Substitutions in a minibinder against an ASCH domain-containing protein

The target is an ASCH domain-containing protein from Alphaproteobacteria.

Target sequence: MADLPSTVSGPDLLRLADRVAACQIKALSIKQPWPNRIFHDGKDVENRDWPTKGRGWFIVHAGVSKSECCEAEAALPRGGVVGMARITDCVTEMDSDWFRGRYGFVLRDAFPLPLVACKGALGFFRLPPETCAAVANEIRARAAQAGGPRDG

Starting binder sequence: VSAELVYKLLKNGEEDDLEEFKKQLKLVVKYGSKEDKEALEKLKKEFDDNEEFKYILKIVEKEQ

Backbone model:
Amino acid sequence: MADLPSTVSGPDLLRLADRVAACQIKALSIKQPWPNRIFHDGKDVENRDWPTKGRGWFIVHAGVSKSECCEAEAALPRGGVVGMARITDCVTEMDSDWFRGRYGFVLRDAFPLPLVACKGALGFFRLPPETCAAVANEIRARAAQAGGPRDG
Amino acid sequence: VSAELVYKLLKNGEEDDLEEFKKQLKLVVKYGSKEDKEALEKLKKEFDDNEEFKYILKIVEKEQ
């Protein structure tokens, strides 16, 4: 399965892009292959040892580390923004085979973007304005593709 | 022991740096100079919206 369909409408993507361009959306750095699993394999939770009160959209940054990747995963994009996801809850238990952490950030509506190279940081962090603009442009390009994929 | 290293790891670190960040934060809390502890207080203000930092710091300070 190459990609999961996006449920985010074109107008919603454009509104999201505006917020990203305005630097209103923080990023979270996640080691590969877990962003890939979020975007393509139905991973519905980000596992952390710390809780968050944050809800809504965040920018998925893929860290530079290969420490959790197998050989076949060496080509996955790293060292930058790789997509978007939306936190709907923060839980200490969850009926999901993906949940392994002390806390789980429950994810919805995740979608990949072409890599926008940038440094990561710990916790939720702010991107430089030029990076925010680049990510927003990628979201707008996705919105221009008729609001994402259709299943026929 | 250096609050400056804690700052650099907090601002520029990634998930693989987390254990080093925790170690350095513990050293500043336990053995830091007055200057390092004053710098830590400034870090707390600057990063007061960083939930990971605040959570780790709370744990480290309780382990004293």
């Amino acid at each position: 399965m190459a990609d999961l369909p996006s449920t985010v409408s074109g107008p919603d993507l454009l509104r999201l892009a505006d917020r990203v361009a305005a630097c209103q959306i923080k990023a979270l750095s996640i080691k590969q292959p877990w962003p890939n699993r979020i975007f393509h394999d139905g991973k519905d939770v980000e596992n952390r040892d710390w809780p968050t009160k944050g809800r809504g959209w965040f920018i998925v940054h893929a860290g530079v580390s290969k420490s959790e990747c197998c050989e076949a995963e060496a080509a996955l994009p790293r060292g930058g923004v790789v997509g978007m996801a939306r936190i709907t809850d923060c839980v200490t238990e969850m009926d999901s085979d993906w949940f392994r952490g002390r806390y789980g950030f429950v994810l919805r509506d995740a979608f990949p973007l072409p890599l926008v190279a940038c440094k990561g940081a710990l916790g939720f962090f702010r991107l430089p304005p030029e990076t925010c603009a680049a990510v927003a442009n990628e979201i707008r390009a996705r919105a221009a593709q008729a609001g994402g994929p259709r299943d026929g | 022991v250096s609050a400056e290293l804690v700052y650099k790891l907090l601002k520029n670190g990634e998930e693989d740096d987390l254990e080093e960040f925790k170690k350095q934060l513990k050293l500043v809390v336990k053995y830091g100079s007055k200057e390092d502890k004053e710098a830590l207080e400034k870090l707390k203000k600057e990063f007061d919206d960083n939930e990971e930092f605040k959570y780790i710091l709370k744990i480290v300070e309780k382990e004293q």

All structures and binding outcomes are computational predictions, and none has been tested by experiment.

1. The substitution N12S, in binder helix 1, raises predicted affinity over the starting design. Asn12 only grazes target Gly120, and Ser12 does little more, brushing Gly120 and Ala121. Nearby, binder Leu10 settles against target Leu122, binder Glu14 packs against target Val64, and binder Gly13 trades its backbone hydrogen bond with Leu122 for one with target Ser29. The smaller side chain may let this segment seat better. This design becomes the baseline.

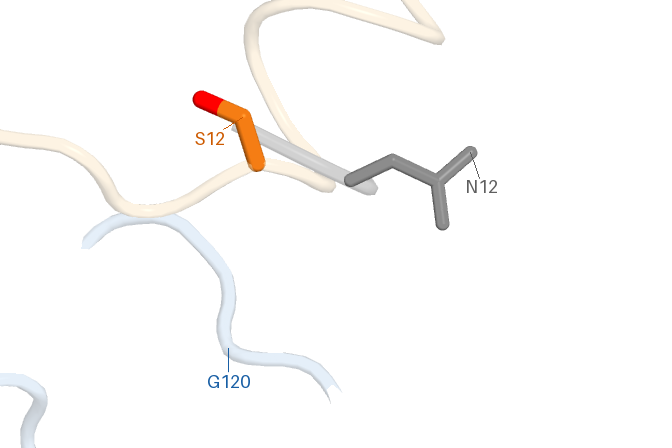
N12S beside target Gly120, with the old side chain in gray, the new one in orange and the target in blue. In every panel, a dashed line is a polar contact in that particular model; a bond that most other predictions lack is treated as absent in the text.

2. With G13S, in the adjoining binder loop, the modelled interaction gets weaker. The backbone hydrogen bond to target Ser29 disappears, and Ser13 merely skims target Gly120, Ala121 and Leu122. Binder Glu14 and Asp16 also lose their hydrogen bonds to target Ser65. Glycine may allow a loop shape that serine disfavors, and the baseline keeps it.

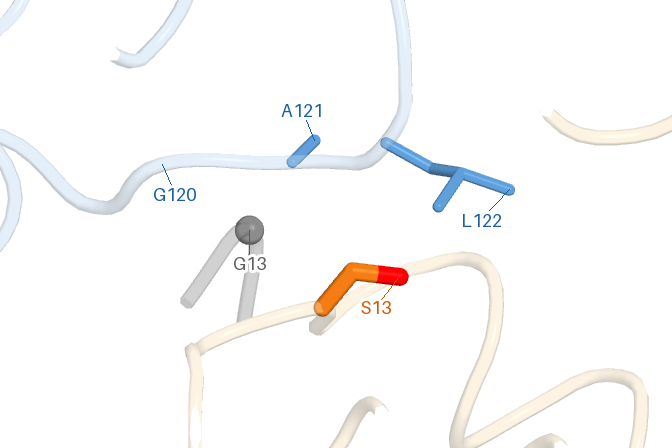
G13S with target Gly120, Ala121 and Leu122.

3. This step combines L18K in binder helix 2 with I56Y in helix 4, and predicted affinity rises. Both old residues make only marginal contact with target Leu122. Lys18 now lies against it, although near the like charge of target Arg48, while Tyr56 packs against target Asp49 and hydrogen bonds to it. Binder Lys22 adds a salt bridge to the same aspartate. Engaging this acidic residue plausibly explains the gain, but the two substitutions cannot be credited separately. Both enter the baseline.

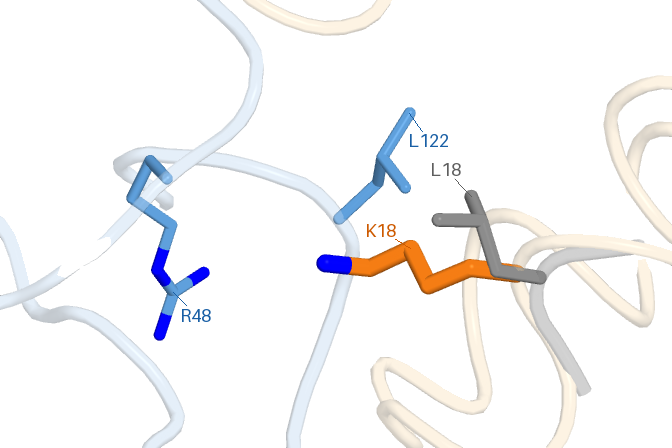
L18K with target Arg48 and Leu122.

4. Pairing N50H, in the binder loop before helix 4, with E51I, in that helix, makes the modelled interaction much weaker. His50 preserves the hydrogen bond to the backbone of target Leu122. Ile51 still touches target Trp50, but cannot make the hydrogen bonds that Glu51 forms with target Thr52 and the Lys53 backbone. Binder Leu10 also loses its packing and backbone hydrogen bond with Leu122. The missing polar contacts are a likely cause, though the histidine may contribute. Neither substitution is kept.

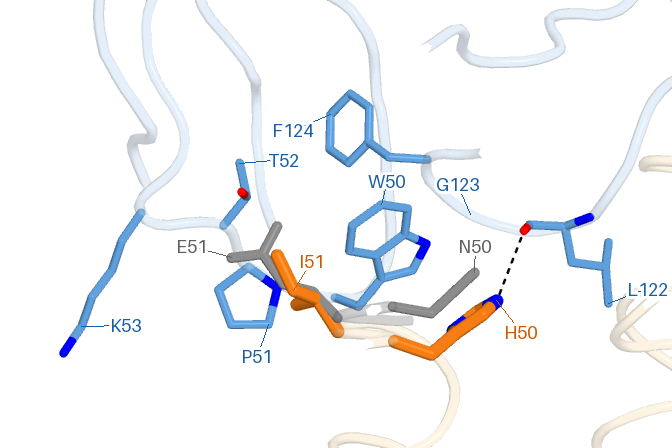
N50H and E51I with target Trp50 to Lys53 and Leu122 to Phe124.

5. E14M, in the binder loop before helix 2, and K18F together lower predicted affinity sharply. Glu14 normally lies against target Gly63 and Val64 and hydrogen bonds to the backbone of Val64 and Ser65. In the variant the binder shifts, and Met14 takes over the packing and backbone hydrogen bond that binder Leu10 makes with target Leu122. Binder Phe18 and Phe53 also contact that leucine. The added hydrophobic contact apparently cannot replace the polar anchoring, although either substitution could be responsible. The baseline is unchanged.

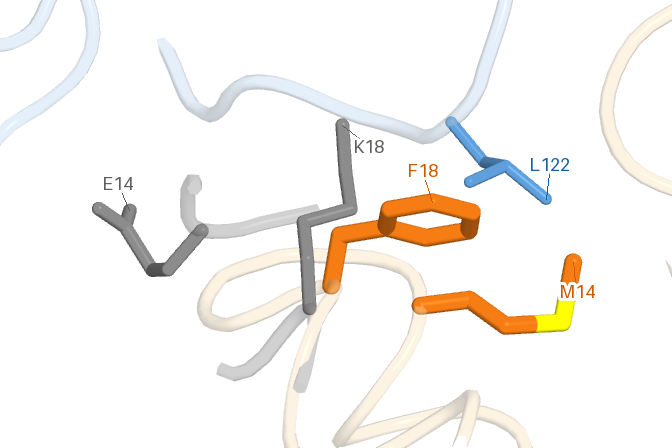
E14M and K18F near target Leu122, with the old binder superimposed on the new pose.

6. When F21N in binder helix 2 accompanies F53M in helix 4, the modelled interaction gets far weaker. Phe21 rests against target Leu122, whereas Asn21 has no lasting contact with the target. Met53 engages Leu122 more than Phe53 does, but binder Glu14 loses contacts with target Gly63 and Val64. Removing an aromatic partner of the leucine may be the main cost, though this pair does not isolate it. Both phenylalanines stay.

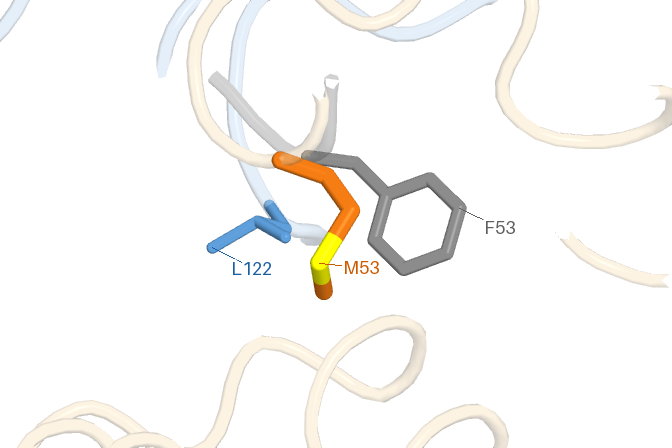
F53M beside target Leu122.

7. D16T, in binder helix 2, lowers predicted affinity. Asp16 forms a salt bridge with target Lys31 and hydrogen bonds with target Ser65 and Ser67, while Thr16 only just reaches Lys31. A carboxylate seems well suited to this cluster of an amine and hydroxyl groups, and Asp16 is retained.

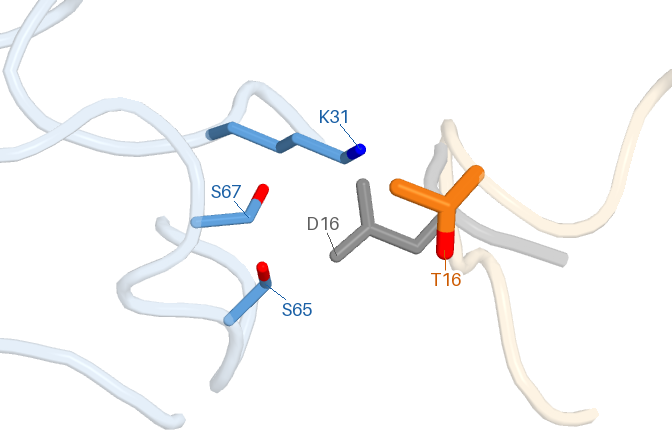
D16T with target Lys31, Ser65 and Ser67.

8. S12L, in binder helix 1, weakens the modelled interaction. Like serine, leucine makes only glancing contact with target Gly120 and Ala121, and elsewhere binder Glu52 stops packing against target Gly123. The local contacts do not explain the result, though serine's advantage over both asparagine and leucine suggests a preference for a small residue. Ser12 stays.

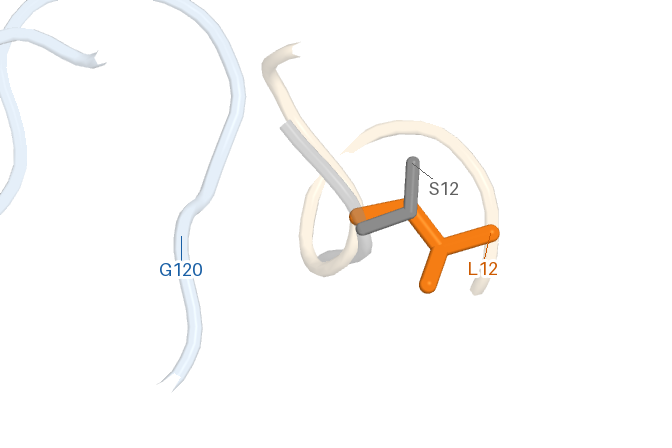
S12L beside target Gly120.

9. With E51R alone, predicted affinity falls steeply. The binder can no longer be placed reliably on the target, so no contacts can be assigned to Arg51. In the baseline, Glu51 lies against target Trp50 and Thr52 and hydrogen bonds to Thr52 and the Lys53 backbone. Like isoleucine in step 4, the arginine side chain cannot accept hydrogen bonds, which suggests that this site needs an acceptor. The substitution is discarded.

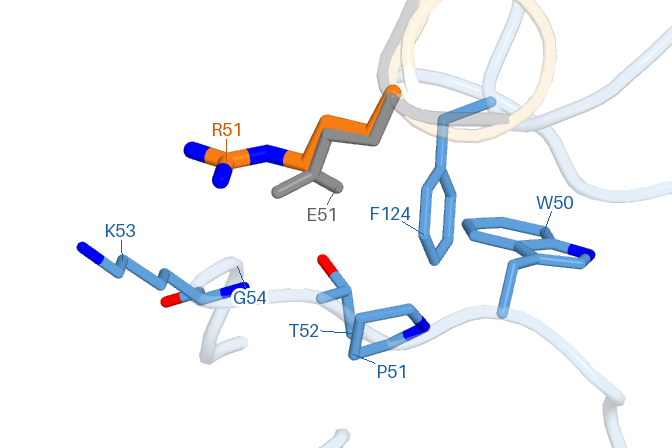
E51R with target Trp50 to Gly54 and Phe124.

10. E15R reverses a charge in binder helix 2, and the modelled interaction becomes much weaker. Glu15 lies along target Lys31 and forms a salt bridge with target Arg48. Arg15 keeps only a faint contact with Lys31, and binder Asp16 loses its hydrogen bond to target Ser65. The lost salt bridge, perhaps compounded by repulsion from the two basic residues, is the probable cause. Glu15 remains.

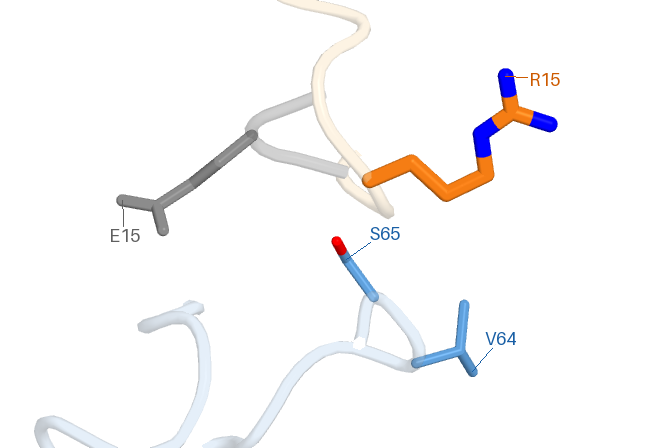
E15R with target Val64 and Ser65, the old binder being superimposed on the new pose.

11. E52M, in binder helix 4, strengthens the modelled interaction. Glu52 hydrogen bonds to target Trp50 and the Gly123 backbone, but holds its negative charge close to target Asp49. Met52 gives up those bonds and keeps the packing against target Trp50, Leu122 and Gly123. Binder Tyr56 gains contact with Trp50, while binder Leu10 and Glu14 shed some contacts. Relieving the repulsion and placing a nonpolar chain between tryptophan and leucine appear to outweigh the losses. Met52 joins the baseline.

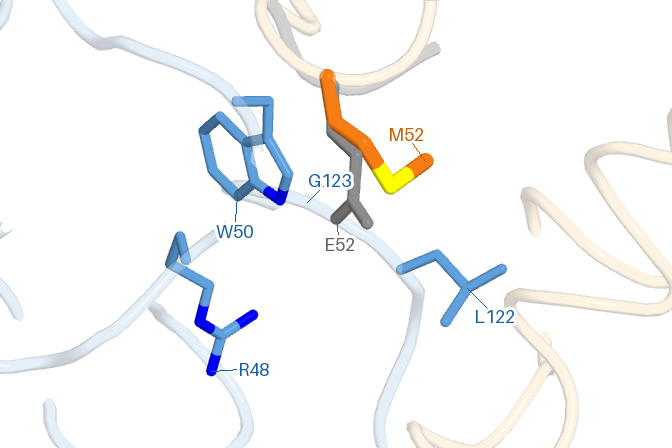
E52M with target Arg48, Trp50, Leu122 and Gly123.

12. Y55F, further along binder helix 4, leaves predicted affinity about the same. Either ring rests against target Trp50 and Pro51, so the hydroxyl seems to add little. Binder Glu14 regains contact with target Gly63 without evident benefit. The baseline keeps Tyr55.

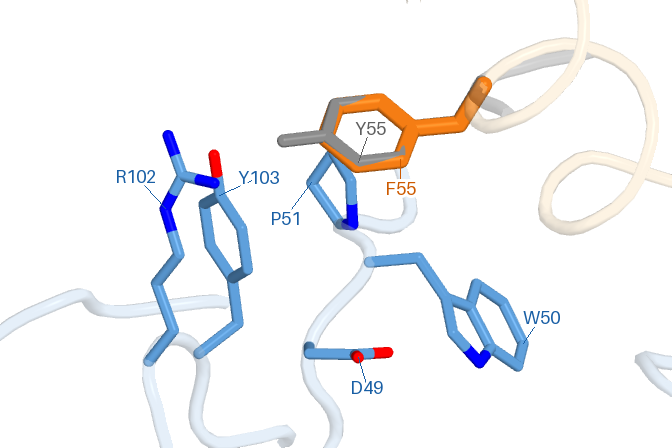
Y55F with target Asp49, Trp50, Pro51, Arg102 and Tyr103.

13. F21N is next combined with Y56F, and predicted affinity falls by a large margin. This time Asn21 does contact target Leu122, but it offers much less nonpolar surface than phenylalanine. Phe56 still packs against target Asp49 and Trp50, yet lacks the hydroxyl that bonds to the aspartate. Both designs containing Asn21 fare badly, which points to a role for binder Phe21, but the lost hydrogen bond may matter too. Neither change is carried forward.

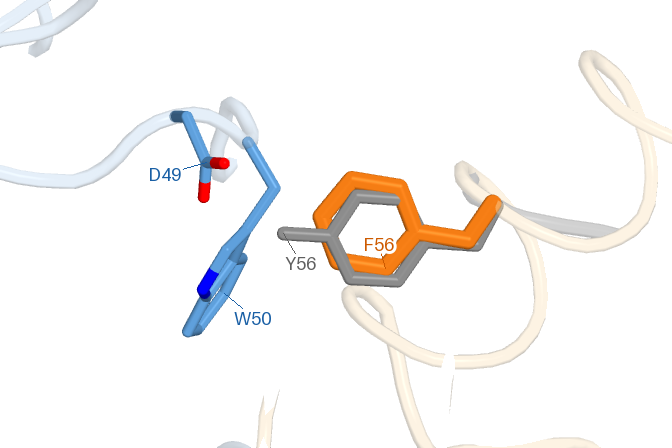
Y56F with target Asp49 and Trp50.

14. The binder loop substitutions E14Q and N50D greatly weaken the modelled interaction. Gln14 loses the packing and hydrogen bond that Glu14 makes with target Val64, and Asp50 loses the bond from Asn50 to the backbone of target Leu122. The backbone pairing with Leu122 also moves from binder Leu10 to Gly13. Both substitutions preserve shape, so charge and hydrogen bonding probably matter at one or both positions. The baseline stands.

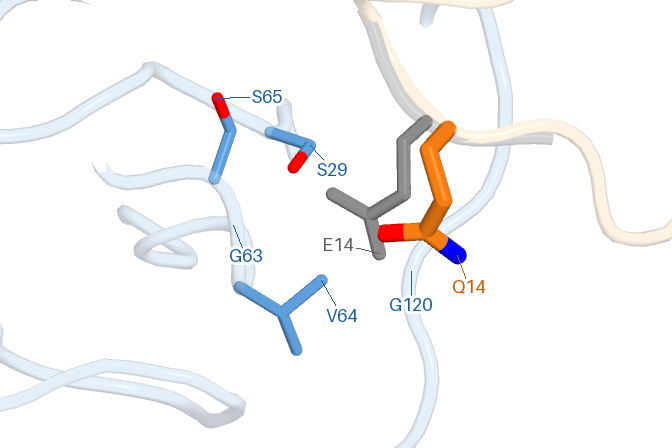
E14Q with target Ser29, Gly63, Val64, Ser65 and Gly120.

15. E15M brings a large fall in predicted affinity. Met15 packs against target Lys31 and Arg48, but cannot form the salt bridge that Glu15 makes with the arginine. Since a neutral and a positive replacement are both costly, the negative charge itself appears to be what counts, and Glu15 is kept.

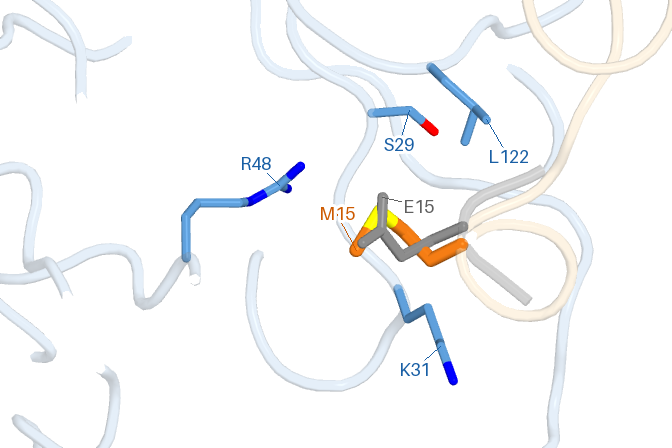
E15M with target Ser29, Lys31, Arg48 and Leu122.

16. With Y55V, the modelled interaction gets weaker. Val55 touches target Trp50 and Pro51 as tyrosine does, so the contacts offer no clear explanation. A short, beta-branched side chain may cover this surface less fully or suit the helix less well. Valine is not adopted.

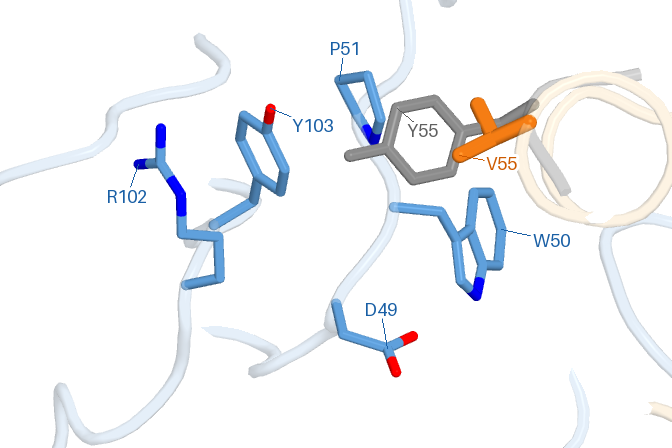
Y55V with target Asp49, Trp50, Pro51, Arg102 and Tyr103.

17. Y55E places an acid at the same binder position, and predicted affinity is essentially unchanged. Glu55 maintains the packing against target Trp50 and Pro51, presumably through its methylene groups. An aromatic ring therefore seems unnecessary here, although the baseline retains Tyr55.

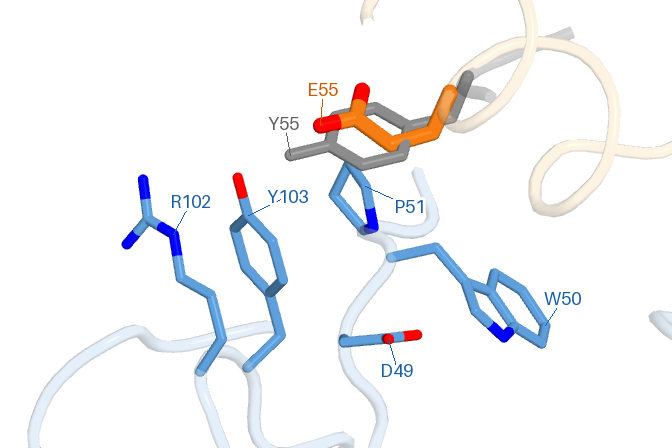
Y55E with target Asp49, Trp50, Pro51, Arg102 and Tyr103.

18. N50F together with Y55M makes the modelled interaction far weaker. No dependable binding mode emerges, so the new contacts are unknown. The phenylalanine side chain cannot reproduce the hydrogen bond from binder Asn50 to the backbone of target Leu122. Because binder position 55 tolerates both phenylalanine and glutamate, N50F is the likelier cause, but it is not tested alone. Both substitutions are dropped.

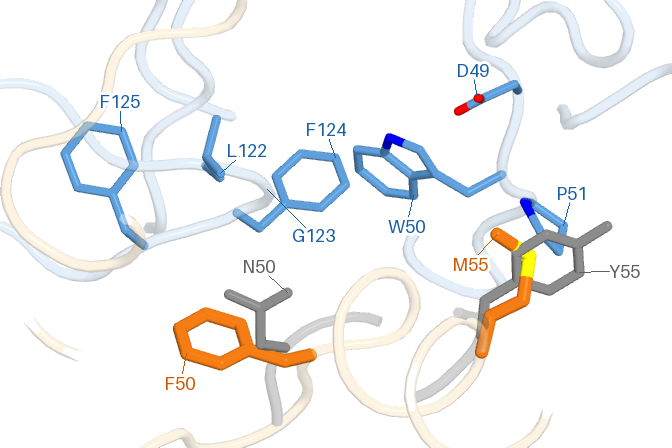
N50F and Y55M with target Asp49 to Pro51 and Leu122 to Phe125.

19. With E14I, predicted affinity falls sharply. Ile14 loses the packing against target Val64 and the hydrogen bond to its backbone, and only brushes target Leu122. This single substitution shows that binder position 14 matters in its own right. Methionine and glutamine also lose the Val64 bond, suggesting that it depends on the carboxylate. Glu14 stays.

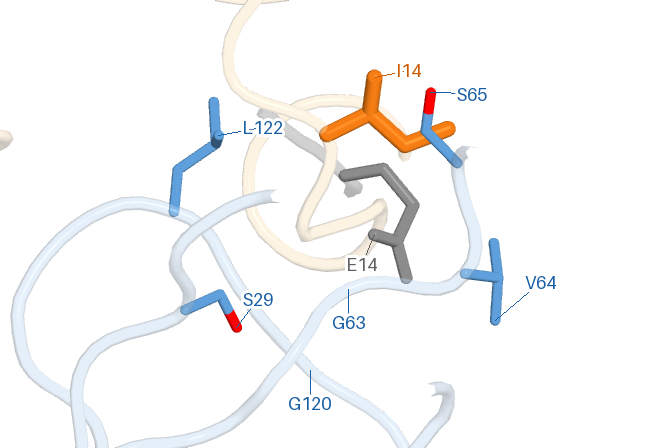
E14I with target Ser29, Gly63 to Ser65, Gly120 and Leu122.

The best design is the baseline reached at step 11, carrying N12S, L18K, E52M and I56Y. Its predicted affinity is far above that of the starting design, and its interface is modelled with confidence.

Final binder sequence: VSAELVYKLLKSGEEDDKEEFKKQLKLVVKYGSKEDKEALEKLKKEFDDNEMFKYYLKIVEKEQ

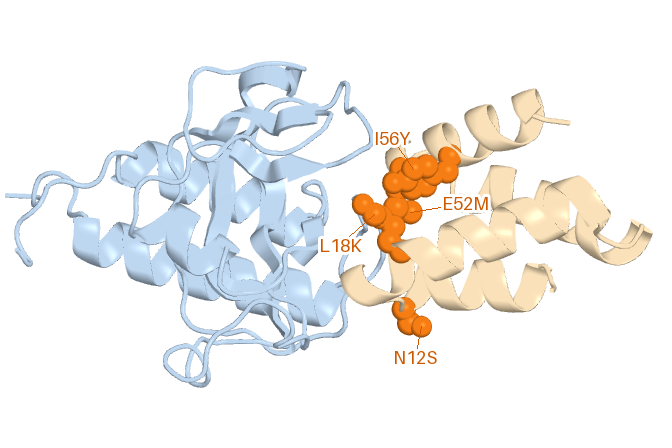
The final complex, with the target in pale blue, the binder in pale orange and the side chains that differ from the start as orange spheres.

The predictions favor a binder that meets the target's polar surface with well-placed acids. Binder Glu14 bonds to the backbone of target Val64, binder Glu15 and Asp16 pair with target Arg48 and Lys31 respectively, and binder Glu51 bonds to target Thr52 and the Lys53 backbone. Binder Asp49, which is never varied, forms salt bridges with target Lys26 and Arg126. The target's own Asp49 calls for the opposite chemistry, receiving salt bridges from binder Lys18 and Lys22 and a hydrogen bond from binder Tyr56.

Around target Leu122 and Trp50, the predictions favor nonpolar side chains, namely binder Met52 and probably Phe21, while binder Asn50 and the Leu10 backbone hydrogen bond to the backbone of Leu122. The evidence for binder positions 18, 21, 50 and 56 comes only from paired substitutions. Small residues do best at binder positions 12 and 13, and position 55 accepts tyrosine, phenylalanine or glutamate. The predictions argue against valine at binder position 55, added bulk at 12 or 13, an acid at 52, and loss of the carboxylate at 16 or, above all, at 14, 15 or 51.